Scientist: The target is ATP-NAD kinase from the Sinorhizobium/Ensifer group: MKIAFLASPRPAAQGALEELTGRYGQTAAVDADCIVTIGGDGTVLKALHAVLPMPAKPVFAMRTESSVGFLCNPLRTNGLAERLHSAVSLELPVLQAEIEETGGGRRVLFGINEIVLIRQRLQEAKLHVALGGQANPMIISGDGLMLATPLGSTAYSRSLGGPRLPLRSSLLTLTGIAIRRPADWSHIVLSDRAILDVEVVEASHHPVRIETAIDAVPDIRRAQLFCNREREATLLFDRVAQNDSWTAFGRSC

The starting minibinder is: GEREIIRKWKRLRERFRSFMRKGYFTAQEFKEFIQDLRDLLAEKLRGVKFEKEIIDLLEEIKRRLNG

Modelled complex:
Amino acid sequence: MKIAFLASPRPAAQGALEELTGRYGQTAAVDADCIVTIGGDGTVLKALHAVLPMPAKPVFAMRTESSVGFLCNPLRTNGLAERLHSAVSLELPVLQAEIEETGGGRRVLFGINEIVLIRQRLQEAKLHVALGGQANPMIISGDGLMLATPLGSTAYSRSLGGPRLPLRSSLLTLTGIAIRRPADWSHIVLSDRAILDVEVVEASHHPVRIETAIDAVPDIRRAQLFCNREREATLLFDRVAQNDSWTAFGRSC
Amino acid sequence: GEREIIRKWKRLRERFRSFMRKGYFTAQEFKEFIQDLRDLLAEKLRGVKFEKEIIDLLEEIKRRLNG
């Protein structure tokens, strides 16, 4: 098995990197069978985004003692090959945005945790959001909207008041950012089969950008947001007590 | 008791059917759905025997939403 190791810049992670590469070798990411990260959840997210354009590269993350590591396994420098062979996989949905800029250009973005629509100026974002070909859009104004995956529902979306989704659920959440109209609108929970068609109303006077963790497109006119079923992002976890209890489904919310 | 289990089952069923029909939960609908689902699964774990209709609903929800 060929392993590419990626570590955060912290001294503790760099020290573990030296020990692990000395023991297991180091392979370039494009040639590796698996990516092993050393750090916290931020390092995991960077690795996942980096491997999206590659053929399937699962990510096994290990946390240093001081790192936030919800997505991570304990850092151990021995037994890695056995841990990788026994690992349990979690397939992550990948969000895609197909974007039309106000100038007519087209862009595509991918999100692991979320895709965000956000106002660029003091003027509110004015958004028409249609679900799955429905004729009657939701009419929403405020600072913005965030579409989040189950993984993303544990991160920024949660801070905005969105619900936590079970990691293996086939659900997405669409959460408001300082919504002004409708006054009581907070979020909705969607099937991961949903397709969202978003139109920016009066985009020249109420400009909106669309963002992911790694990229942004300003001045959009329209975007279509959906789960890309042809791209895979895969996390690996130790098999130890990975009890995917159905009875815990609601508790993660 | 048994009356409460039936009440939660009926509410869960209605929320699930509404979601399958319209494609989303509102915030309040999701909160109720998850609470009722969690409560019923906890009773099942405690060994409470459920009617076939309740088991069938829980299995369908798992199949459709626990991907």
């Amino acid at each position: 098995m060929k392993i590419a190791f990626l570590a955060s810049p912290r001294p503790a992670a760099q020290g573990a990197l030296e020990e692990l590469t000395g023991r297991y070798g180091q392979t370039a990411a494009v040639d590796a069978d698996c990516i092993v990260t050393i750090g916290g959840d931020g390092t995991v997210l960077k690795a996942l985004h980096a491997v999206l354009p590659m053929p399937a590269k699962p990510v096994f993350a290990m946390r240093t003692e001081s790192s936030v590591g919800f997505l991570c396994n304990p850092l151990r420098t021995n037994g890695l090959a056995e841990r990788l062979h026994s690992a349990v996989s979690l397939e992550l949905p990948v969000l895609q945005a197909e974007i039309e800029e106000t100038g007519g250009g087209r862009r595509v973005l991918f999100g692991i945790n979320e895709i965000v629509l956000i106002r660029q100026r003091l003027q509110e974002a004015k958004l028409h959001v249609a679900l799955g070909g429905q004729a009657n859009p939701m009419i929403i104004s405020g600072d913005g909207l965030m579409l989040a995956t189950p993984l993303g529902s544990t991160a920024y979306s949660r801070s905005l008041g969105g619900p936590r989704l079970p990691l293996r659920s086939s659900l997405l959440t669409l959460t408001g950012i300082a919504i002004r109209r409708p006054a009581d609108w907070s979020h909705i929970v969607l099937s991961d089969r949903a397709i969202l068609d978003v139109e920016v109303v009066e985009a020249s006077h109420h400009p909106v950008r669309i963002e992911t963790a790694i990229d942004a497109v300003p001045d959009i006119r329209r975007a279509q947001l959906f789960c890309n079923r042809e791209r895979e992002a895969t996390l690996l976890f130790d098999r130890v007590a990975q009890n995917d209890s159905w009875t815990a489904f609601g508790r993660s919310c | 008791g048994e009356r409460e289990i039936i009440r939660k089952w009926k509410r869960l069923r209605e929320r699930f059917r509404s979601f399958m029909r319209k494609g989303y939960f509102t915030a309040q609908e999701f909160k109720e759905f998850i609470q009722d689902l969690r409560d019923l699964l906890a009773e099942k774990l405690r060994g409470v025997k459920f009617e076939k209709e309740i088991i069938d609903l829980l299995e369908e929800i798992k199949r459709r939403l626990n991907g």

Colleague: All structures and binding effects here are computed estimates, with no experimental test behind them.

Scientist: Binder Ile34, in helix 2, rests against target Phe249 and Cys253. Is I34E an upgrade?

Colleague: Yes, a predicted upgrade, and this mutant becomes the reference. Glu34 only grazes target Arg164 and Phe249, while binder Phe30 gains contact with Phe249. Binder Leu45 leaves target Thr247, and binder Gly67 loses its backbone hydrogen bond to target Arg168. An acid may suit the positive charge near Arg164, though no salt bridge is evident.

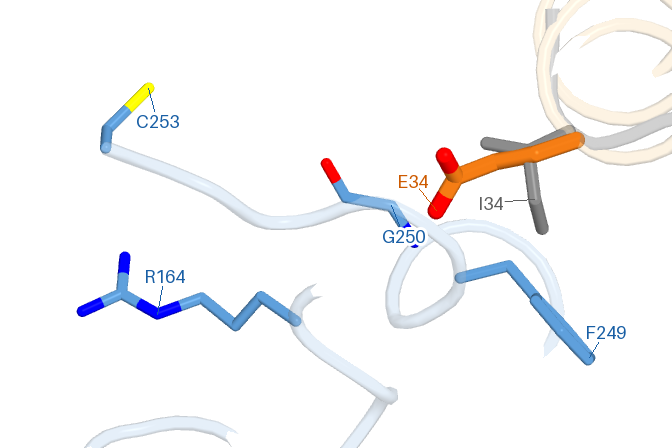
I34E, with the old side chain gray, the new one orange, and target Arg164, Phe249, Gly250 and Cys253 blue. In every panel, a dashed line is a polar contact in that particular model; the text counts only contacts that most of the models share.

Scientist: Binder Phe25, in a loop, lies against target Val189 and shares a backbone hydrogen bond with it. Binder Glu59, in helix 3, has no stable contact. Should F25D+E59W be considered a gain-of-binding mutant?

Colleague: No, it is predicted to lose binding badly, and no reliable bound arrangement emerges. Placing a charge against hydrophobic Val189 is a plausible cause, but the new tryptophan could also contribute.

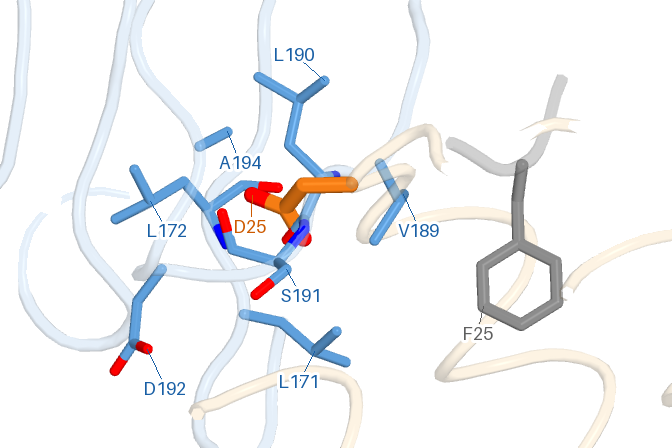
F25D laid onto the earlier pose, near target Leu171, Val189 and Leu190.

Scientist: In the same loop, binder Tyr24 leans on target Leu131 and Ile188. I'm worried Y24R might wreck binding. Should I be?

Colleague: Yes, binding is predicted to worsen sharply. Arg24 keeps Leu131 but loses Ile188, the binder shifts, and its Phe30 leaves target Phe249. These two hydrophobic strand residues probably suit a broad ring better than a flexible, charged chain.

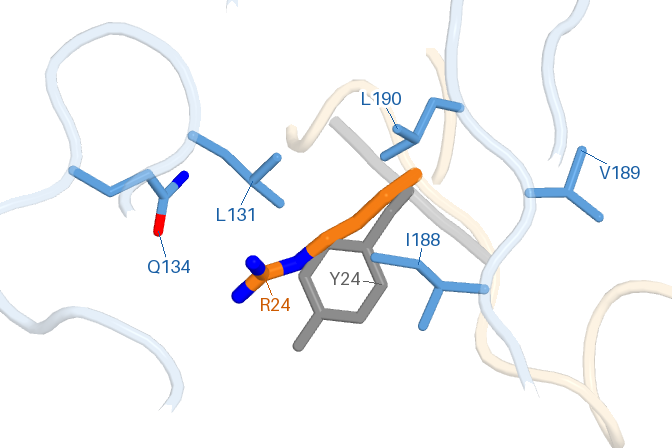
Y24R beside target Leu131, Gln134 and Ile188.

Scientist: Binder Leu58 and Ile61, in helix 3, make no lasting target contact in the reference. What is the expected outcome of L58W+I61Y?

Colleague: Probably greatly diminished binding. Trp58 reaches target Ser252, but the binder moves, and its Phe30, Leu37 and Asn66 all lose target Phe249. The added bulk may disturb how the helices fit together, though neither mutation can be singled out.

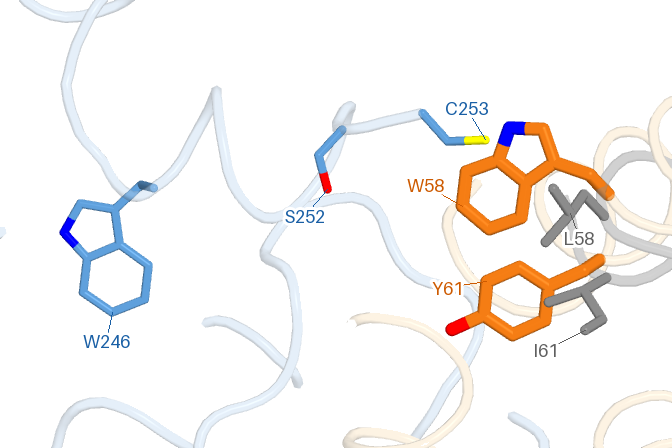
L58W+I61Y with target Trp246, Ser252 and Cys253.

Scientist: Back to binder Phe25, which holds target Val189 through both ring and backbone. If the binder carried F25L, would binding get stronger?

Colleague: No, it is expected to weaken instead. Leu25 keeps the backbone bond but loses the side-chain packing. Binder Phe30 loses target Leu171 and Phe249, and binder Asn66 also loses Phe249, although binder Gly67 regains its bond to target Arg168. Hydrophobicity alone seems insufficient here, perhaps because leucine lacks the ring's reach and flat face.

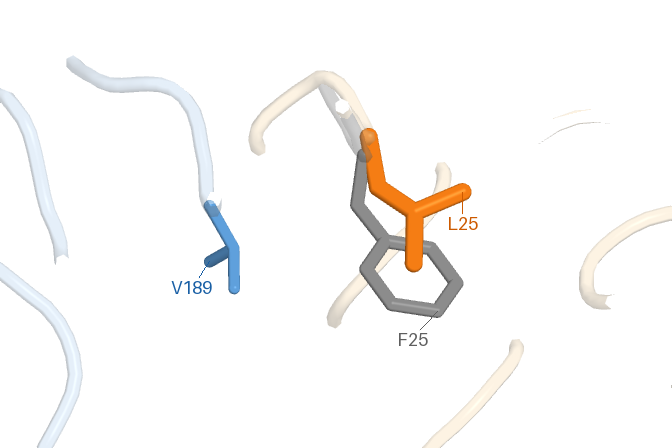
F25L next to target Val189.

Scientist: Binder Gly23, in the loop, brushes target Val189, Leu190 and Ser191, while binder Leu41, in helix 2, has no regular target partner. Is G23Y+L41K an upgrade?

Colleague: No, a major predicted downgrade, with no dependable placement on the target. Glycine permits backbone turns that other residues resist, so tyrosine might distort the loop. Lysine could also unsettle helix 2.

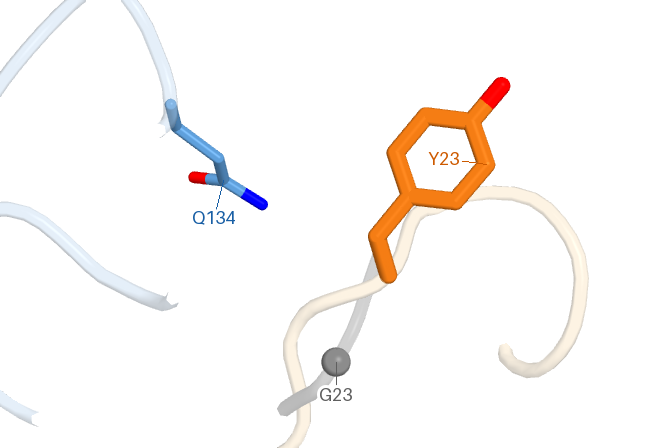
G23Y overlaid on the earlier pose, with target Gln134.

Scientist: Binder Leu65, in helix 3, touches target Phe249 and makes a backbone hydrogen bond with target Ser170. Does L65R count as a gain-of-binding mutant?

Colleague: No, it loses a great deal of predicted binding. Arg65 still has a hydrogen bond with Ser170, but the pose changes, and Phe249 loses contact with this position and with binder Phe30 and Asn66. A long, charged side chain probably fits poorly where leucine covers a nonpolar surface.

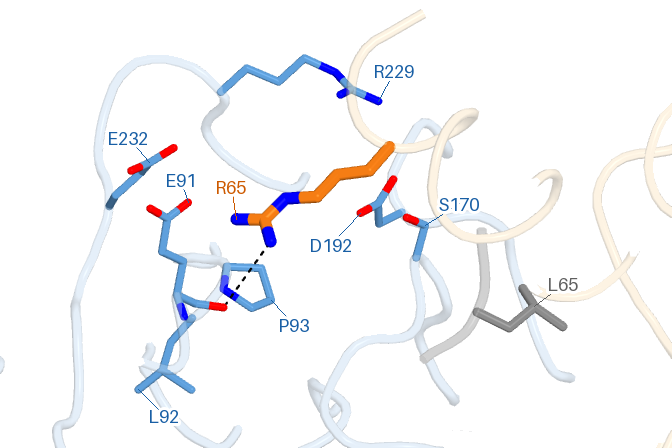
L65R with the old binder laid onto the new pose, near target Glu91, Ser170, Asp192 and Glu232.

Scientist: Binder Tyr24 covers target Leu131 and Ile188, and binder Phe33, in helix 2, meets target Phe249. Should I worry that Y24I+F33M might wreck binding?

Colleague: Yes, binding is predicted to be far worse, and the complex is too uncertain to assign contacts. Both replacements are hydrophobic, which suggests that aromatic shape matters at one or both positions.

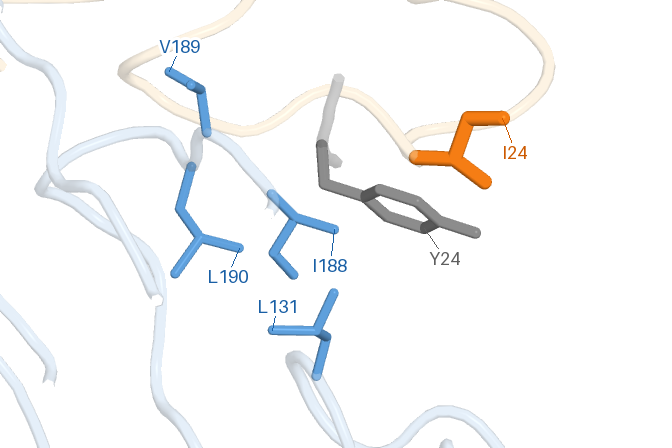
Y24I placed on the earlier pose, beside target Leu131 and Ile188.

Scientist: What is the expected outcome of L65Q, which puts an uncharged amide where the binder's leucine meets target Ser170 and Phe249?

Colleague: Probably much diminished binding, with no convincing docked position. Since glutamine and arginine both fare badly, the likelier shared problem is losing leucine's nonpolar shape, rather than charge alone.

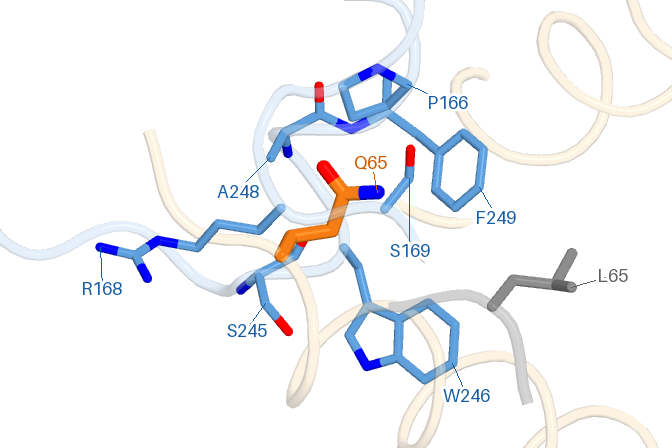
L65Q superimposed on the earlier pose, near target Ser169, Trp246 and Phe249.

Scientist: Binder Gly23 skims target Val189 through Ser191, and binder Leu58 has no consistent contact. If the binder carried G23S+L58M, would it bind more strongly?

Colleague: No, it is predicted to weaken severely, and its placement becomes uncertain. Even a small side chain may upset a turn built around glycine, although methionine's effect inside the binder cannot be separated out.

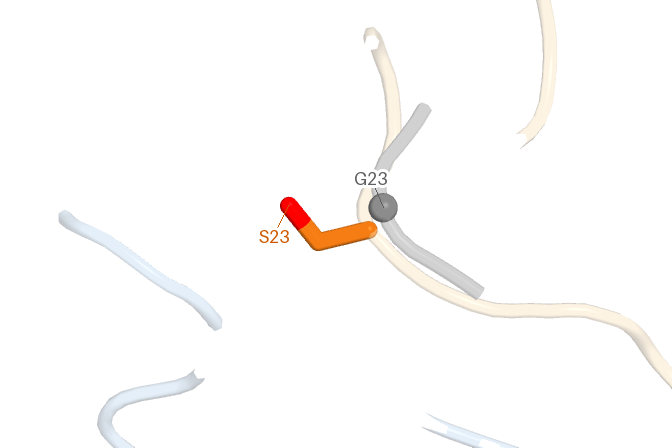
G23S, with no target residue close enough to be drawn.

Scientist: Binder Phe19, in helix 1, sits against target Leu171, Leu190 and Ser191. Is F19W an upgrade?

Colleague: No, a steep downgrade in the predictions. Trp19 retains Ser191 but loses both leucines, and binder Phe30 trades target Phe249 for Trp246. The larger double ring apparently cannot settle onto the strands as phenylalanine does.

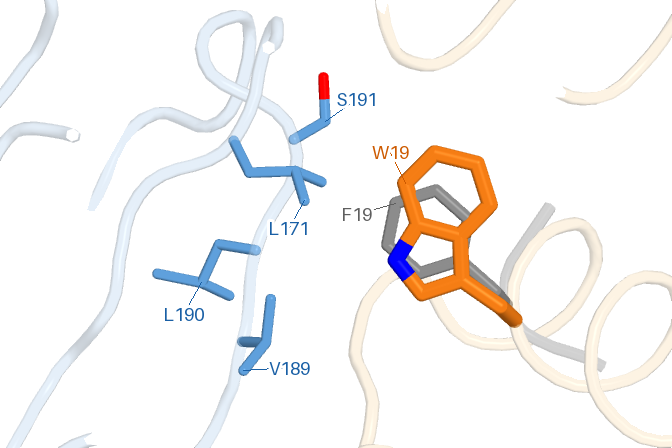
F19W among target Leu171, Val189, Leu190 and Ser191.

Scientist: F19S+L65I replaces that same ring, along with the binder leucine at target Ser170 and Phe249. Should it be considered a gain of binding?

Colleague: No, a large loss is expected. Ser19 has no firm contact, while Ile65 keeps the Ser170 backbone bond and turns to target Trp246. The binder repositions, taking its Phe30, Leu37 and Asn66 off Phe249. Serine is probably too small and polar to replace the ring, and isoleucine's branching near the backbone may add to the cost.

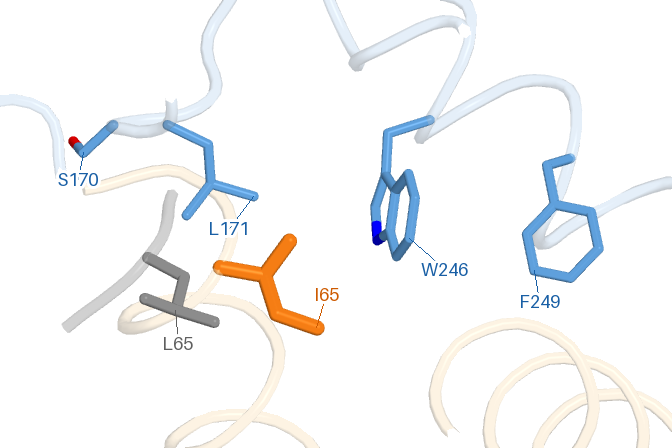
L65I with target Ser170, Leu171, Trp246 and Phe249.

Scientist: G23F+L41A changes the binder glycine that lightly meets target Val189 through Ser191, plus a leucine without a stable target contact. I'm worried it might wreck binding. Should I be?

Colleague: Yes, predicted binding worsens drastically, and no trustworthy pose remains. This again fits a loop that needs glycine, but trimming Leu41 could also weaken the binder's own packing.

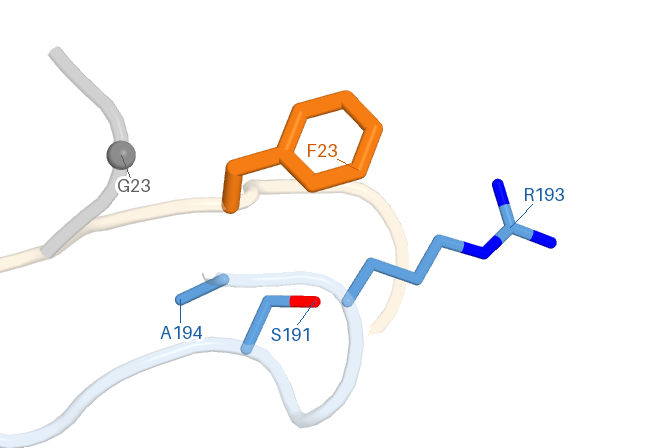
G23F near target Ser191, Arg193 and Ala194.

Scientist: Binder Phe30, in helix 2, nestles among target Pro163, Leu165, Leu171, Val189 and Phe249. Binder Arg3, in helix 1, has no persistent contact. What is the expected outcome of R3E+F30Y?

Colleague: Probably improved binding, so both mutations join I34E in the reference. Tyr30 keeps Pro163, Leu165 and Val189 but drops Leu171 and Phe249, and Glu3 finds no steady partner. These contacts don't explain the gain, and neither mutation can take the credit alone.

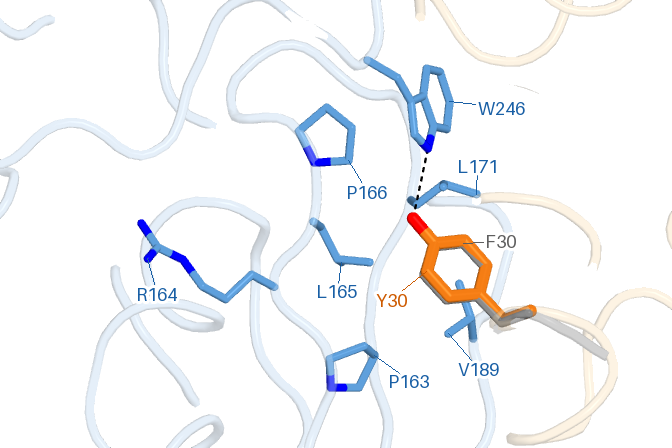
F30Y with target Pro163, Leu165, Leu171 and Val189.

Scientist: In this reference, binder Leu37, in helix 2, has no settled contact, and binder Asn66, in the tail, only grazes target Arg168, Ser169 and Ser170. With L37Y+N66D, would binding get stronger?

Colleague: No, predicted binding stays about the same, so the reference is unchanged. Binder Tyr37, Asp66 and Phe33 all meet target Trp246, and binder Arg38 hydrogen-bonds to its backbone. The cost of stripping water from polar groups may offset these added contacts.

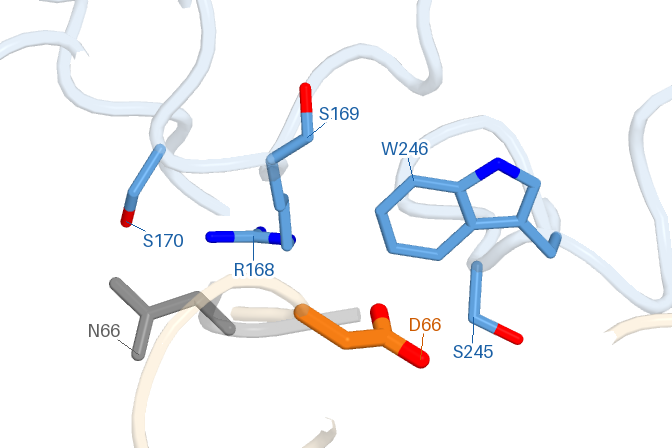
N66D beside target Arg168, Ser169, Ser170 and Trp246.

Scientist: Gly67, at the binder's C-terminus, now has no stable hold on the target. Is G67V an upgrade?

Colleague: Yes, a computed upgrade, and it enters the reference. Val67 lies against target Pro166 and Ser169. Binder Asn66 now touches Ser169 and hydrogen-bonds to the backbone of target Arg168, while binder Tyr30 picks up target Leu171. Valine probably anchors the tail by limiting its flexibility and offering the proline a nonpolar surface.

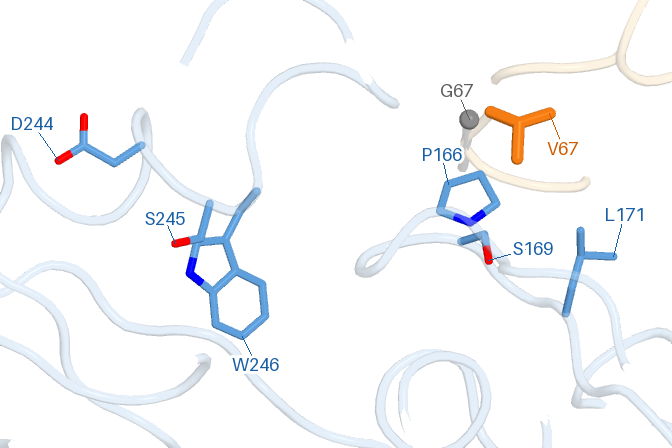
G67V near target Pro166, Ser169 and Leu171.

Scientist: Binder Leu65 now rests on target Leu171, keeping its backbone bond with target Ser170, and binder Gly23 still brushes target Val189 through Ser191. Is G23E+L65Y a gain-of-binding mutant?

Colleague: No, it is modelled as losing binding heavily, without a credible bound structure. Glutamate may strain the loop, tyrosine may crowd the leucine's site, or both.

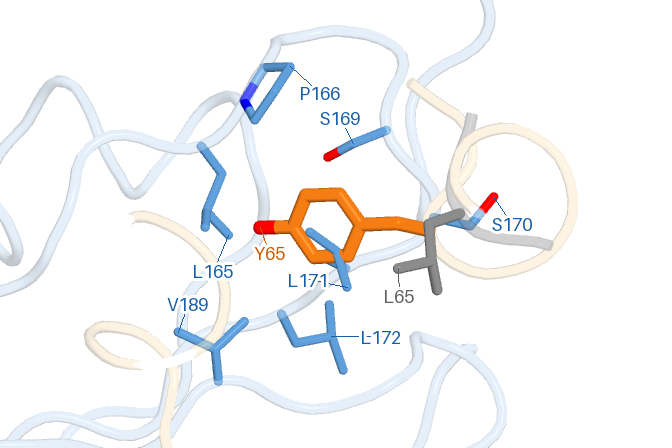
L65Y laid onto the earlier pose, near target Leu165, Ser170 and Leu171.

Scientist: Which design comes out best overall?

Colleague: The one carrying R3E+F30Y+I34E+G67V, predicted to bind far better than the start: GEEEIIRKWKRLRERFRSFMRKGYFTAQEYKEFEQDLRDLLAEKLRGVKFEKEIIDLLEEIKRRLNV

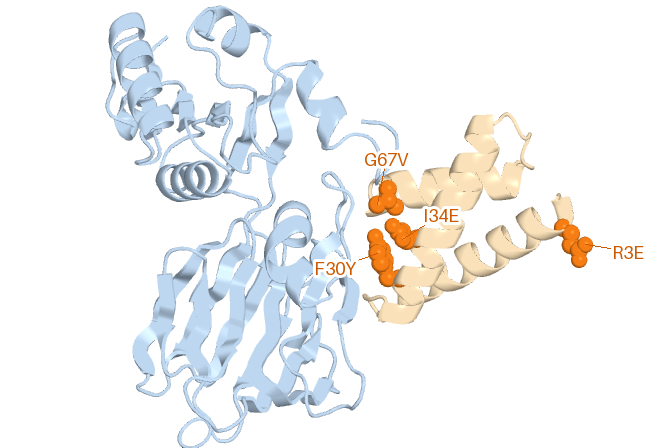
The final complex, with the target pale blue, the binder pale orange, and side chains that differ from the start as orange spheres.

Scientist: So what does this target want from a binder?

Colleague: The predictions favor aromatic rings fitted to its strands: binder Phe19 on target Leu190 and Ser191, binder Tyr24 on target Leu131 and Ile188, and binder Phe25 on target Val189. Binder Tyr30 spans target loop residues Pro163 and Leu165 and strand residues Leu171 and Val189. Hydrogen bonds involving the backbone link binder Lys22, Phe25, Ala27, Leu65 and Asn66 to target Gln134, Val189, His187, Ser170 and Arg168, respectively.

On the binder, they also favor leucine at 65 against target Leu171, valine at 67 against target Pro166, and glutamate over isoleucine at 34. Gly23 looks worth keeping, although its replacements all come paired with other mutations. Extra contact with target Trp246 brings no evident benefit. The predictions argue against polar side chains at binder position 65, removing the rings at 24 or 25, enlarging the ring at 19, and adding bulk at 58 and 61 together.